Minibinder variants against an Elemovirus DUF285 protein

The binder covered a stretch of beta strands and flanking loops on its target, a DUF285 domain-containing protein from Elemovirus. Small and aliphatic residues made up much of this surface, with polar and acidic ones around them. All structures and binding outcomes described here came from computation, and none was measured.

Target sequence: MAKIKTYANDNTINANDKLIGTDFNDSDKTKNYLISALKNYILNGLDTRPYKVYTALLSQTGTNAPVATVLENTLGGTVVWSYVDIGTFSGITTGKFLNNKTYLYINSASETGNMLDGLAGVSQISEDEINVITVSSGADVSNDILNQASIEIRVYN

Starting binder, 83 residues: MTPEERLREAKRELAEAMRDLEELGDSPLAYSGLDEVAARIKNFAEEILRSGEPTEEDVAKAERAIRAYARIVRRIREAKARQ

This is the structural model for those sequences.
């Protein structure tokens, strides 16, 4: 029987390739394992990113709280949005926005077809709370600026 | 105060808040887009002063925007002071 060192190296791996091993849960019986199964095992439940993330699209009208279309949330808590004052909104999730570890981004896109260009700013104000400020093209704090505006919050480990 | 005098006072508040944010250095609190917001408010205030006819409505808009920006900057400063 040939030793492992006598087989050729193959650096091209395909999903249907197999590895020989033993199955601990079946009395260490020898089995073939598909590369695709090994890939799925390694990747399953493994989040190797150095941060937790909240990614959403925010829309806001009138005196209503911003409405979030949440695209991803690994923070471990729901971000609750509220209306604070004209052009000022709050996002709360207790204790999730760690100081010195939080990254924020907001796109200041205005409503399509309105021709008005607004700006948005975002700030962490505690480990519990994010504020968003929105201004119109006329530099007034204003409602009705956020229209599917991208927001991303990363909290690094 | 006249509308013009109110607007000049508000501009002074804005300049102070902008300076306070620049002088913080590193901050325990994250923020983004505040410079662009402040610049838009500053340009608006300068334009209505140059018009020579600042209305009560325009001054009130500028005052609201400056106070909202300044409150955020104050919260950031206060959080750093507790660090």
């Amino acid at each position: 029987m040939a030793k492992i060192k006598t087989y050729a190296n193959d650096n091209t791996i395909n999903a249907n390739d197999k590895l020989i091993g033993t199955d601990f849960n079946d009395s260490d019986k020898t089995k073939n394992y598909l590369i695709s199964a090994l890939k799925n095992y390694i990747l399953n439940g493994l989040d190797t990113r150095p941060y937790k993330v909240y990614t959403a699209l925010l829309s806001q009208t009138g005196t209503n709280a911003p409405v979030a279309t949440v695209l991803e949330n690994t923070l471990g808590g729901t971000v609750v949005w509220s209306y604070v004052d004209i052009g000022t909104f709050s996002g709360i999730t207790t204790g999730k926005f760690l100081n010195n570890k939080t990254y924020l981004y907001i796109n200041s896109a205005s409503e399509t077809g309105n021709m008005l260009d607004g700006l948005a700013g975002v700030s962490q104000i505690s480990e519990d709370e994010i504020n968003v400020i929105t201004v119109s093209s006329g530099a007034d704090v204003s409602n009705d600026i956020l229209n599917q505006a991208s927001i991303e919050i990363r909290v690094y480990n | 105060m006249t509308p013009e005098e109110r607007l000049r006072e508000a501009k002074r508040e804005l300049a102070e808040a902008m300076r306070d944010l620049e002088e913080l250095g590193d901050s325990p609190l994250a923020y983004s887009g505040l410079d662009e917001v402040a610049a838009r408010i500053k340009n608006f205030a300068e334009e209505i002063l140059r018009s020579g006819e600042p209305t009560e409505e325009d001054v009130a808009k500028a005052e609201r925007a400056i106070r909202a920006y300044a409150r955020i900057v104050r919260r950031i400063r206060e959080a750093k002071a507790r660090q």

In the starting model, a binder loop formed backbone hydrogen bonds with target N100, V122 and Q124. The binder's second helix lay over target L119, G121, V135 and A139, and its third ran from target D140 past I133 to I125. A script chose the replacements and applied them to the parent, meaning the best design at that point.

1. A68E replaced an alanine in the binder's third helix that only grazed target I133 and V141. The modelled interaction got weaker, and the starting design remained the parent. The glutamate sat close to target D85, so repulsion between the two carboxylates was a likely cause.

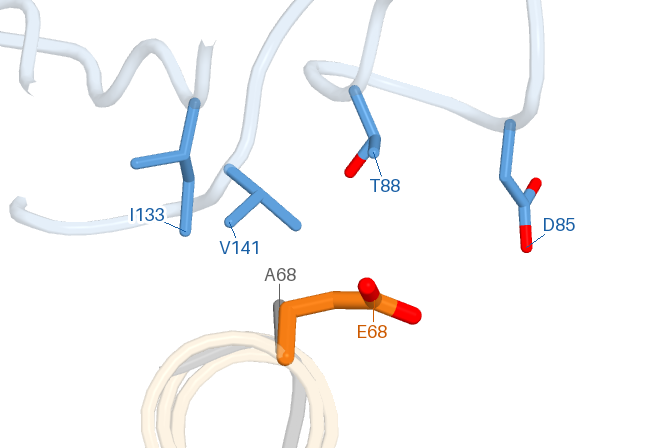
A68E is shown with the old side chain in gray, the new one in orange, and target D85, T88, I133 and V141 in blue. The close-ups each come from a single predicted structure, whose polar contacts are dashed; the text goes by what most predictions agree on, which may be fewer bonds.

2. Y31Q changed a binder loop tyrosine that rested against target S123. The variant came out level in the prediction and was not kept. Glutamine still lay against S123, while neighboring loop residues gained contact with target N100 and Y103 and lost it with I125. An aromatic ring appeared unnecessary for covering this small polar residue.

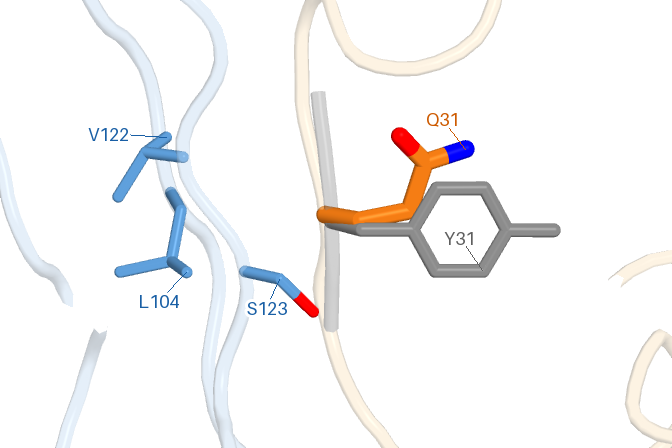
Y31Q is shown beside target L104, V122 and S123.

3. I72M exchanged a third-helix isoleucine that packed against target I133. It was predicted to weaken binding, so isoleucine stayed. Methionine reached target S123, N131 and V132 as well as I133, but binder P28 lost its contact with target N99 and its backbone bond to N100, and binder L29 left target Q124. The longer side chain may have shifted how the loop was seated.

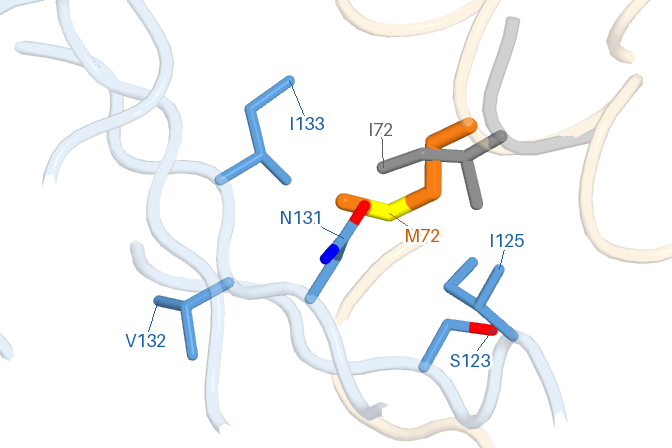
I72M appears among target S123, I125, N131, V132 and I133.

4. A65S added a hydroxyl to a third-helix alanine that had scarcely reached target A139 and V141. The modelled interface improved, and this variant became the parent. Serine hydrogen-bonded to target D140 and the backbone of V141, and also packed against V141. It probably helped by spanning a small gap to a loop with polar groups available.

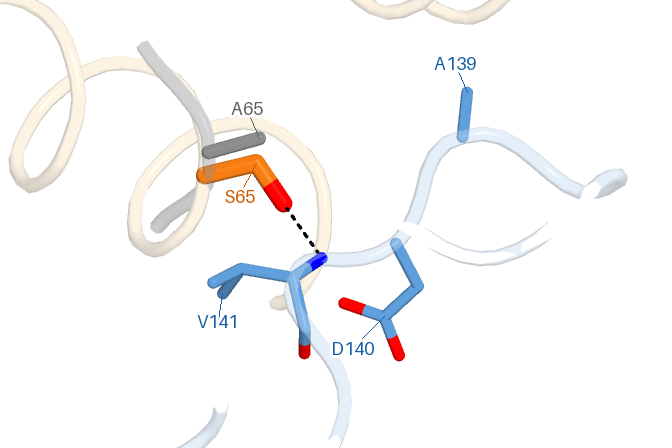
A65S is shown next to target A139, D140 and V141.

5. A30P and E36R were made together. Binder A30, in the loop, had packed against target T102 and L104 and bonded through its backbone to Q124; E36, in the second helix, had only brushed target L119. The variant came out far behind in the prediction and was dropped. Proline kept the packing and the backbone-to-backbone bond, but its other bond to Q124 gave way to simple contact. Arginine hardly touched target S108 and L119. The loop lost contacts with target N99 and I125, although binder I76 gained one with S123. Proline's rigidity and missing amide hydrogen may have mattered, but neither replacement was tested alone.

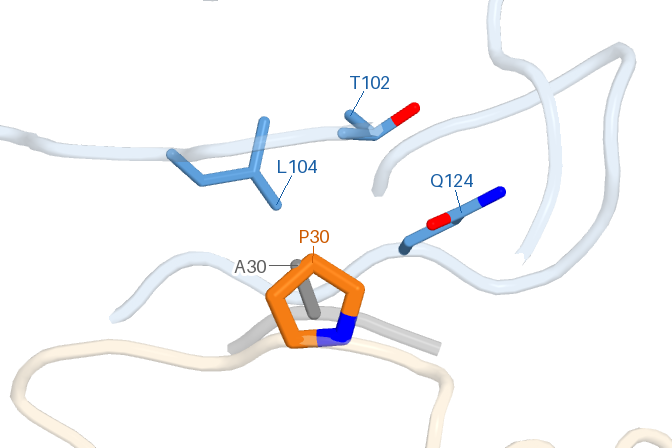
A30P is shown with target T102, L104 and Q124.

6. Y31F removed the hydroxyl from the loop tyrosine lying on target S123. The result was inferior by the score, and tyrosine was retained. Phenylalanine made the same contact, so the contacts offered no explanation. Since glutamine had been tolerated, a polar tip may have been useful in this particular parent.

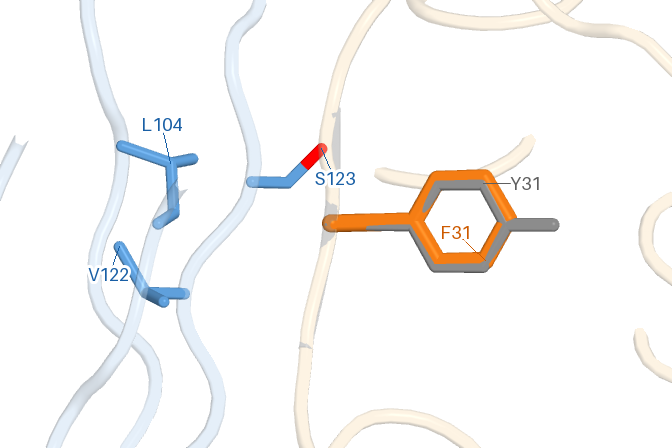
Y31F is drawn alongside target L104, V122 and S123.

7. L29T, L34M and I76M altered the binder's loop, second helix and third helix, respectively. L29 had packed against target Q124 and I125, L34 had rested on target G121, and I76 had been at the edge of contact with target S123 and Q124. The modelled interaction got stronger, and all three replacements were carried forward. M34 extended across target G121, V122 and I133, M76 settled on S123, and binder I72 gained target N131. T29 largely withdrew, and binder A30 lost target T102 and a bond to Q124. The flexible methionines may have fitted the strands more closely, though no single replacement could be credited.

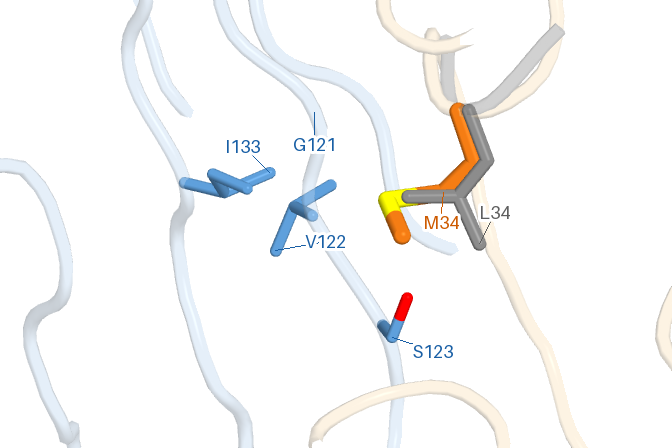
L34M is shown with target G121, V122, S123 and I133.

8. P28G and F44W replaced a loop proline touching target N100 and a second-helix phenylalanine touching target A139. The pair came out ahead in the prediction and formed the new parent. Tryptophan stayed on A139, whereas glycine barely reached N100. Binder A30 regained target T102, binder Y69 met target I133, and binder M76 reached target I125. A more flexible loop, a broader ring, or both could have let the binder settle more closely.

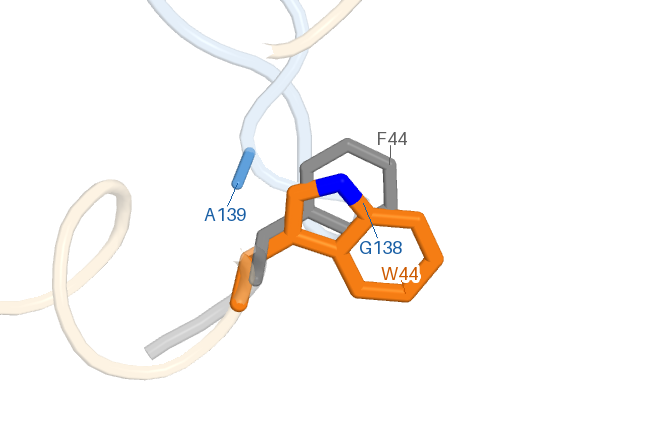
F44W appears beside target G138 and A139.

9. R40F and S65V replaced two polar binder residues. R40, in the second helix, had hydrogen-bonded to the target backbone at D117 and S136 while lying along L119, S137 and A139. S65 by now bonded to the backbone of target A139 and V141. Predicted binding was about the same, and the parent stood. F40 packed against target L119, V135, S137 and A139, and V65 against V135, D140 and V141. The added nonpolar contact may have offset the lost hydrogen bonds and the packing that neighboring residues gave up on V135 and V141.

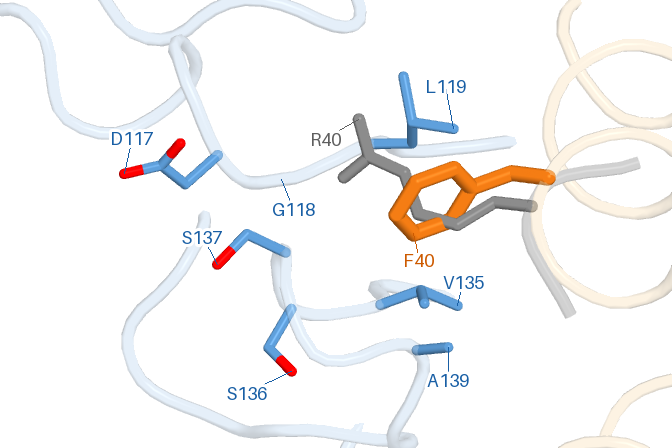
R40F is shown amid target D117, L119, V135, S136, S137 and A139.

10. M34L restored the original leucine where methionine spanned target G121, V122 and I133. The variant was roughly equal by the score, and M34 stayed. Leucine touched only G121, binder V37 lost target L119 and A120, and binder Y69 lost I133, while binder Q83 gained target N99. Methionine's wider reach thus seemed dispensable here, which cautioned against crediting it for the gain in variant 7.

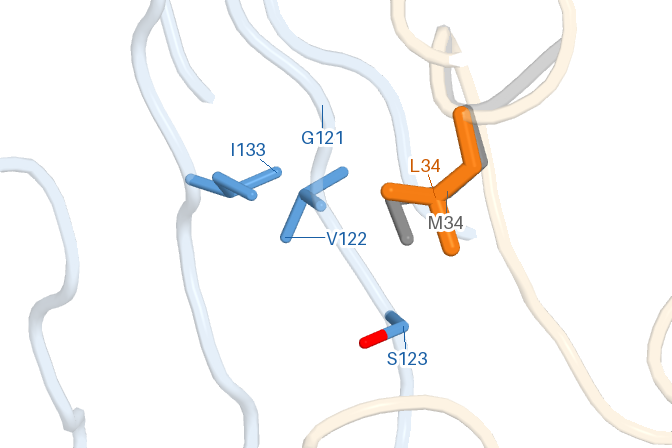
M34L is drawn with target G121, V122, S123 and I133.

11. S27D, A30P and S32G changed the end of the binder's first helix and the loop after it. S27 had grazed target N100, A30 had packed against target T102 and L104, and the backbones of A30 and S32 had paired with target Q124 and V122. The modelled interface neither improved nor deteriorated appreciably, and the parent was kept. Both backbone pairings survived, proline added packing on Q124, aspartate remained peripheral, and binder Y69 lost target I133. Proline could therefore be accommodated at position 30, suggesting that the large loss in variant 5 depended on E36R or on the surrounding sequence.

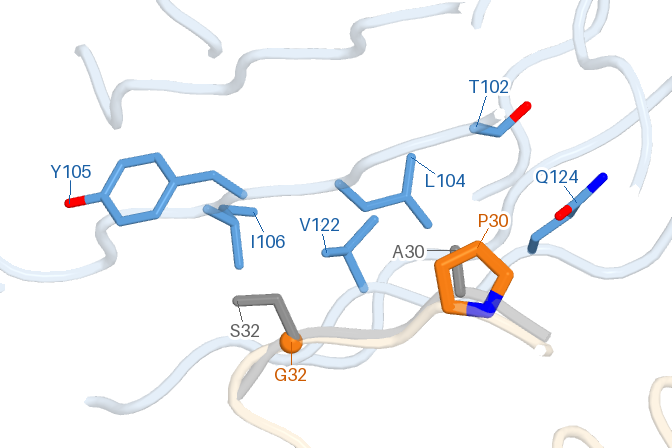
A30P and S32G are shown with target T102, L104, Y105, I106, V122 and Q124.

12. M76K and Q83T replaced the methionine on target S123 and I125 and the binder's last residue, which hardly reached target N99. The prediction changed little, so neither was adopted. Lysine hydrogen-bonded to target S123 and the backbone of Q124 and packed against Q124 and I125, while threonine stayed marginal. Other contacts shifted in both directions. Lysine's aliphatic stem probably stood in for methionine, with its amine finding polar partners.

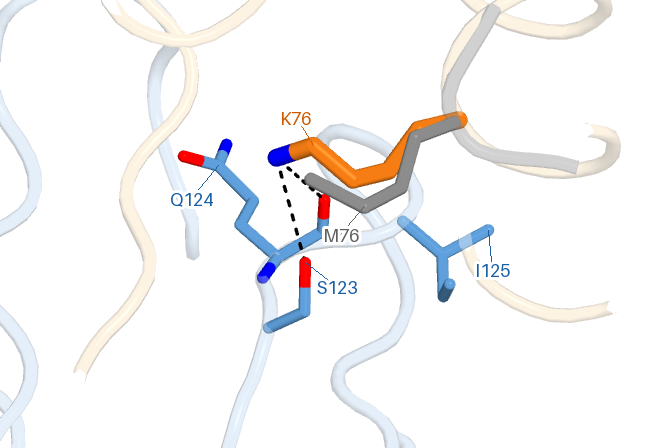
M76K appears next to target S123, Q124 and I125.

13. I72K put a charged residue where isoleucine lay against target N131 and I133. The modelled interface deteriorated, and the variant was discarded. Lysine kept both contacts and hydrogen-bonded to N131, and binder W44 gained target G138. However, binder S65 and A68 lost their packing on target V141, and binder Y69 left I133. As with methionine, a long flexible chain seemed to seat the binder less well than compact, branched isoleucine.

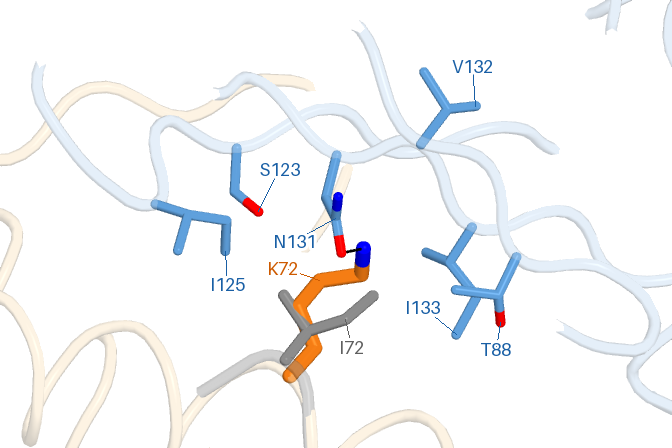
I72K is shown among target T88, S123, I125, N131, V132 and I133.

14. E53R, K61Q and R75K were combined. Binder E53, in a loop, had no lasting target contact. In the third helix, K61 had touched target D140, and R75 had packed against target I125, formed a salt bridge with E129 and hydrogen-bonded to N131. The modelled interaction held steady, leaving the parent in place. K75 reproduced arginine's contacts, Q61 kept D140 and bonded to the backbone of target G138, and R53 stayed out of the interface. Binder R71 also formed a salt bridge with target D85. Either cation appeared adequate at position 75.

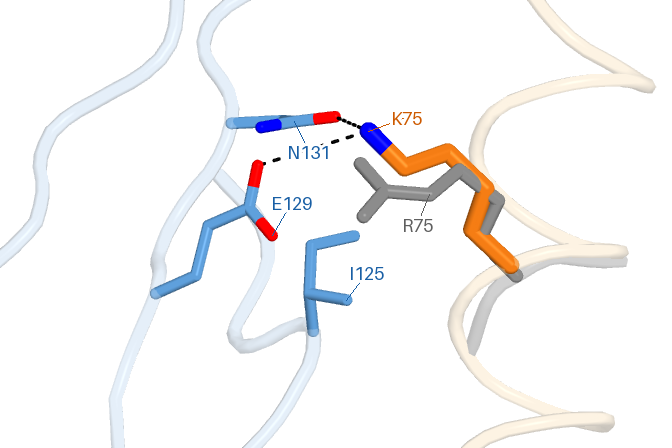
R75K is drawn beside target I125, E129 and N131.

15. I41F and S65N replaced a second-helix isoleucine just within reach of target V135 and A139 and the serine bonded to the backbone of target A139 and V141. The variant finished about even with the parent in the prediction and was set aside. Phenylalanine packed against V135 and A139, while asparagine preserved the backbone bonds and leaned on target D140. Gains elsewhere, including a salt bridge from binder K61 to D140, may have been balanced by binder V37 leaving target L119 and A120 and binder R64 leaving V141.

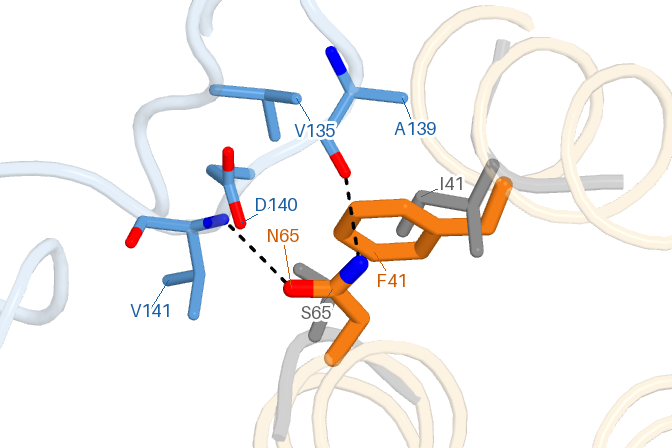
S65N and I41F are shown with target V135, A139, D140 and V141.

16. V37I, R40L and S65L changed the second-helix valine on target L119, A120 and V135, the arginine bonded to target D117 and S136, and the serine bonded to target A139 and V141. They were predicted to leave binding much as it was and were not carried forward. I37 kept valine's partners, L40 packed against L119 and A139, and L65 covered V135, A139 and V141, while other third-helix residues lost some packing. As in variant 9, nonpolar contact seemed able to substitute for hydrogen bonds to the target backbone.

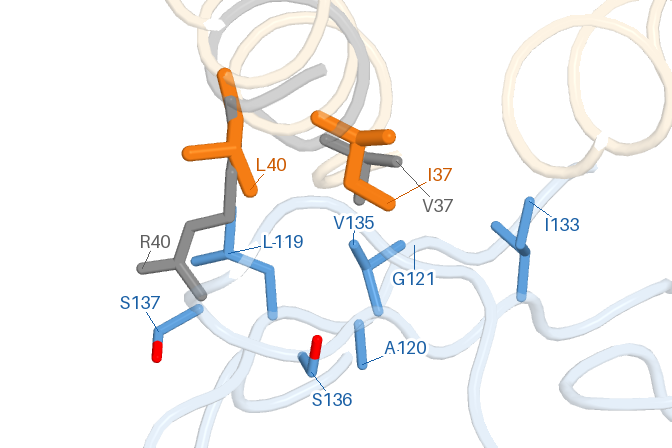
R40L and V37I appear with target L119, A120, G121, I133, V135, S136 and S137.

17. T29F and Y69W enlarged a loop threonine that skimmed target N100 and Q124 and a third-helix tyrosine on target I133. By the score the variant was comparable, so the parent remained. Phenylalanine only brushed target Q124 and I125, and tryptophan stayed on I133. The binder loop gained backbone bonds to N100 and Q124, while binder A68 lost target V141. The larger rings apparently found little extra surface to cover.

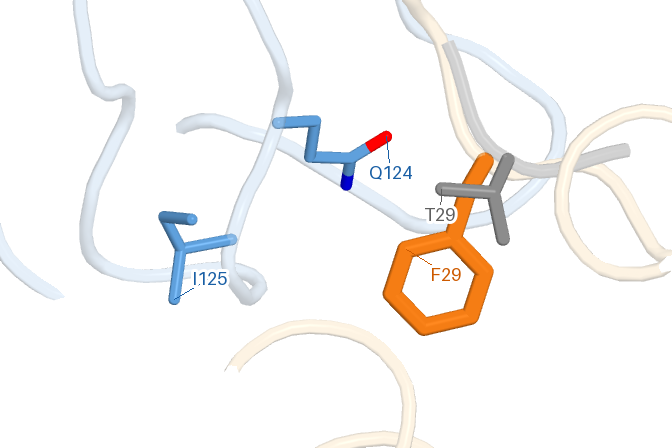
T29F is shown near target Q124 and I125.

18. Y31F was made again in the current parent, where the tyrosine still rested on target S123. The modelled interaction was essentially unchanged, and Y31 was kept. Phenylalanine preserved that contact and disturbed no others. Set beside variant 6, this suggested that any value of the hydroxyl depended on the rest of the binder.

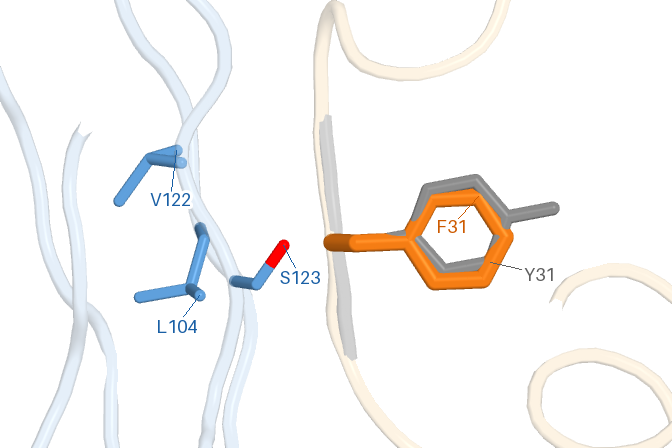
Y31F appears with target L104, V122 and S123.

19. Q83L replaced the binder's terminal glutamine, which made only glancing contact with target N99. The prediction showed no real difference, and the parent was retained. Leucine was just as detached, so the chain end probably contributed little.

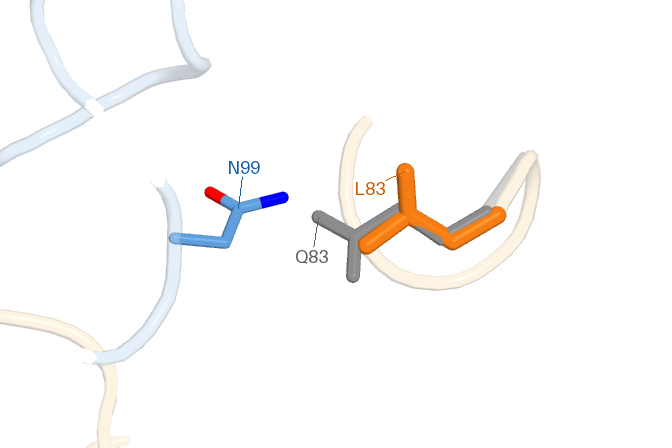
Q83L is drawn beside target N99.

The best design overall was variant 8, carrying P28G, L29T, L34M, F44W, A65S and I76M. It came out far ahead of the start in the prediction, and its interface was modelled with confidence.

Final binder: MTPEERLREAKRELAEAMRDLEELGDSGTAYSGMDEVAARIKNWAEEILRSGEPTEEDVAKAERSIRAYARIVRRMREAKARQ

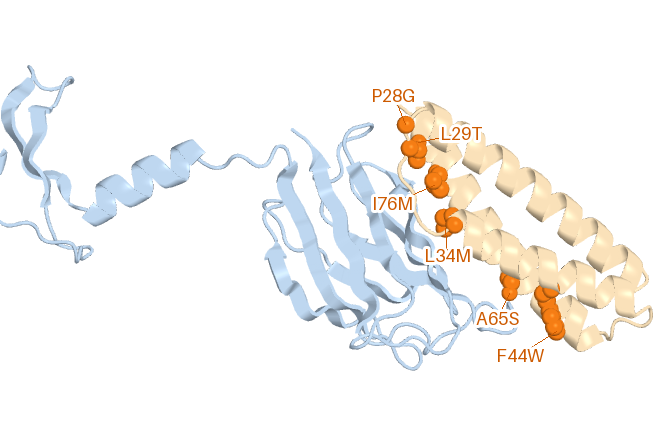
The final complex is shown with the target in pale blue, the binder in pale orange, and side chains that differ from the start as orange spheres.

The predictions favored a binder whose loop paired its backbone at positions 30 and 32 with target Q124 and V122, with A30 resting on target T102 and L104. Nonpolar binder residues M34, V37, Y69 and I72 covered the strands around target G121, I133 and V135. Position 72 did best with isoleucine, whereas position 34 accepted leucine or methionine.

At the target loop from A139 to V141, serine at binder position 65 gave the only predicted gain traced to a single replacement. An aromatic residue at 44 lay on A139, and binder R64 formed a salt bridge with target D140. Positions 40 and 65 could offer either hydrogen bonds or, when changed together, nonpolar packing. Further along the third helix, a cation at 75 complemented target E129, and methionine or lysine at 76 reached target S123 and I125.

The predictions disfavored glutamate at binder position 68 near target D85, long flexible side chains at 72 and, most strongly, A30P combined with E36R. Phenylalanine at 31 was neutral at best. Extra contacts at one position often came with losses at others, so they were a poor guide to predicted binding unless the whole interface was considered.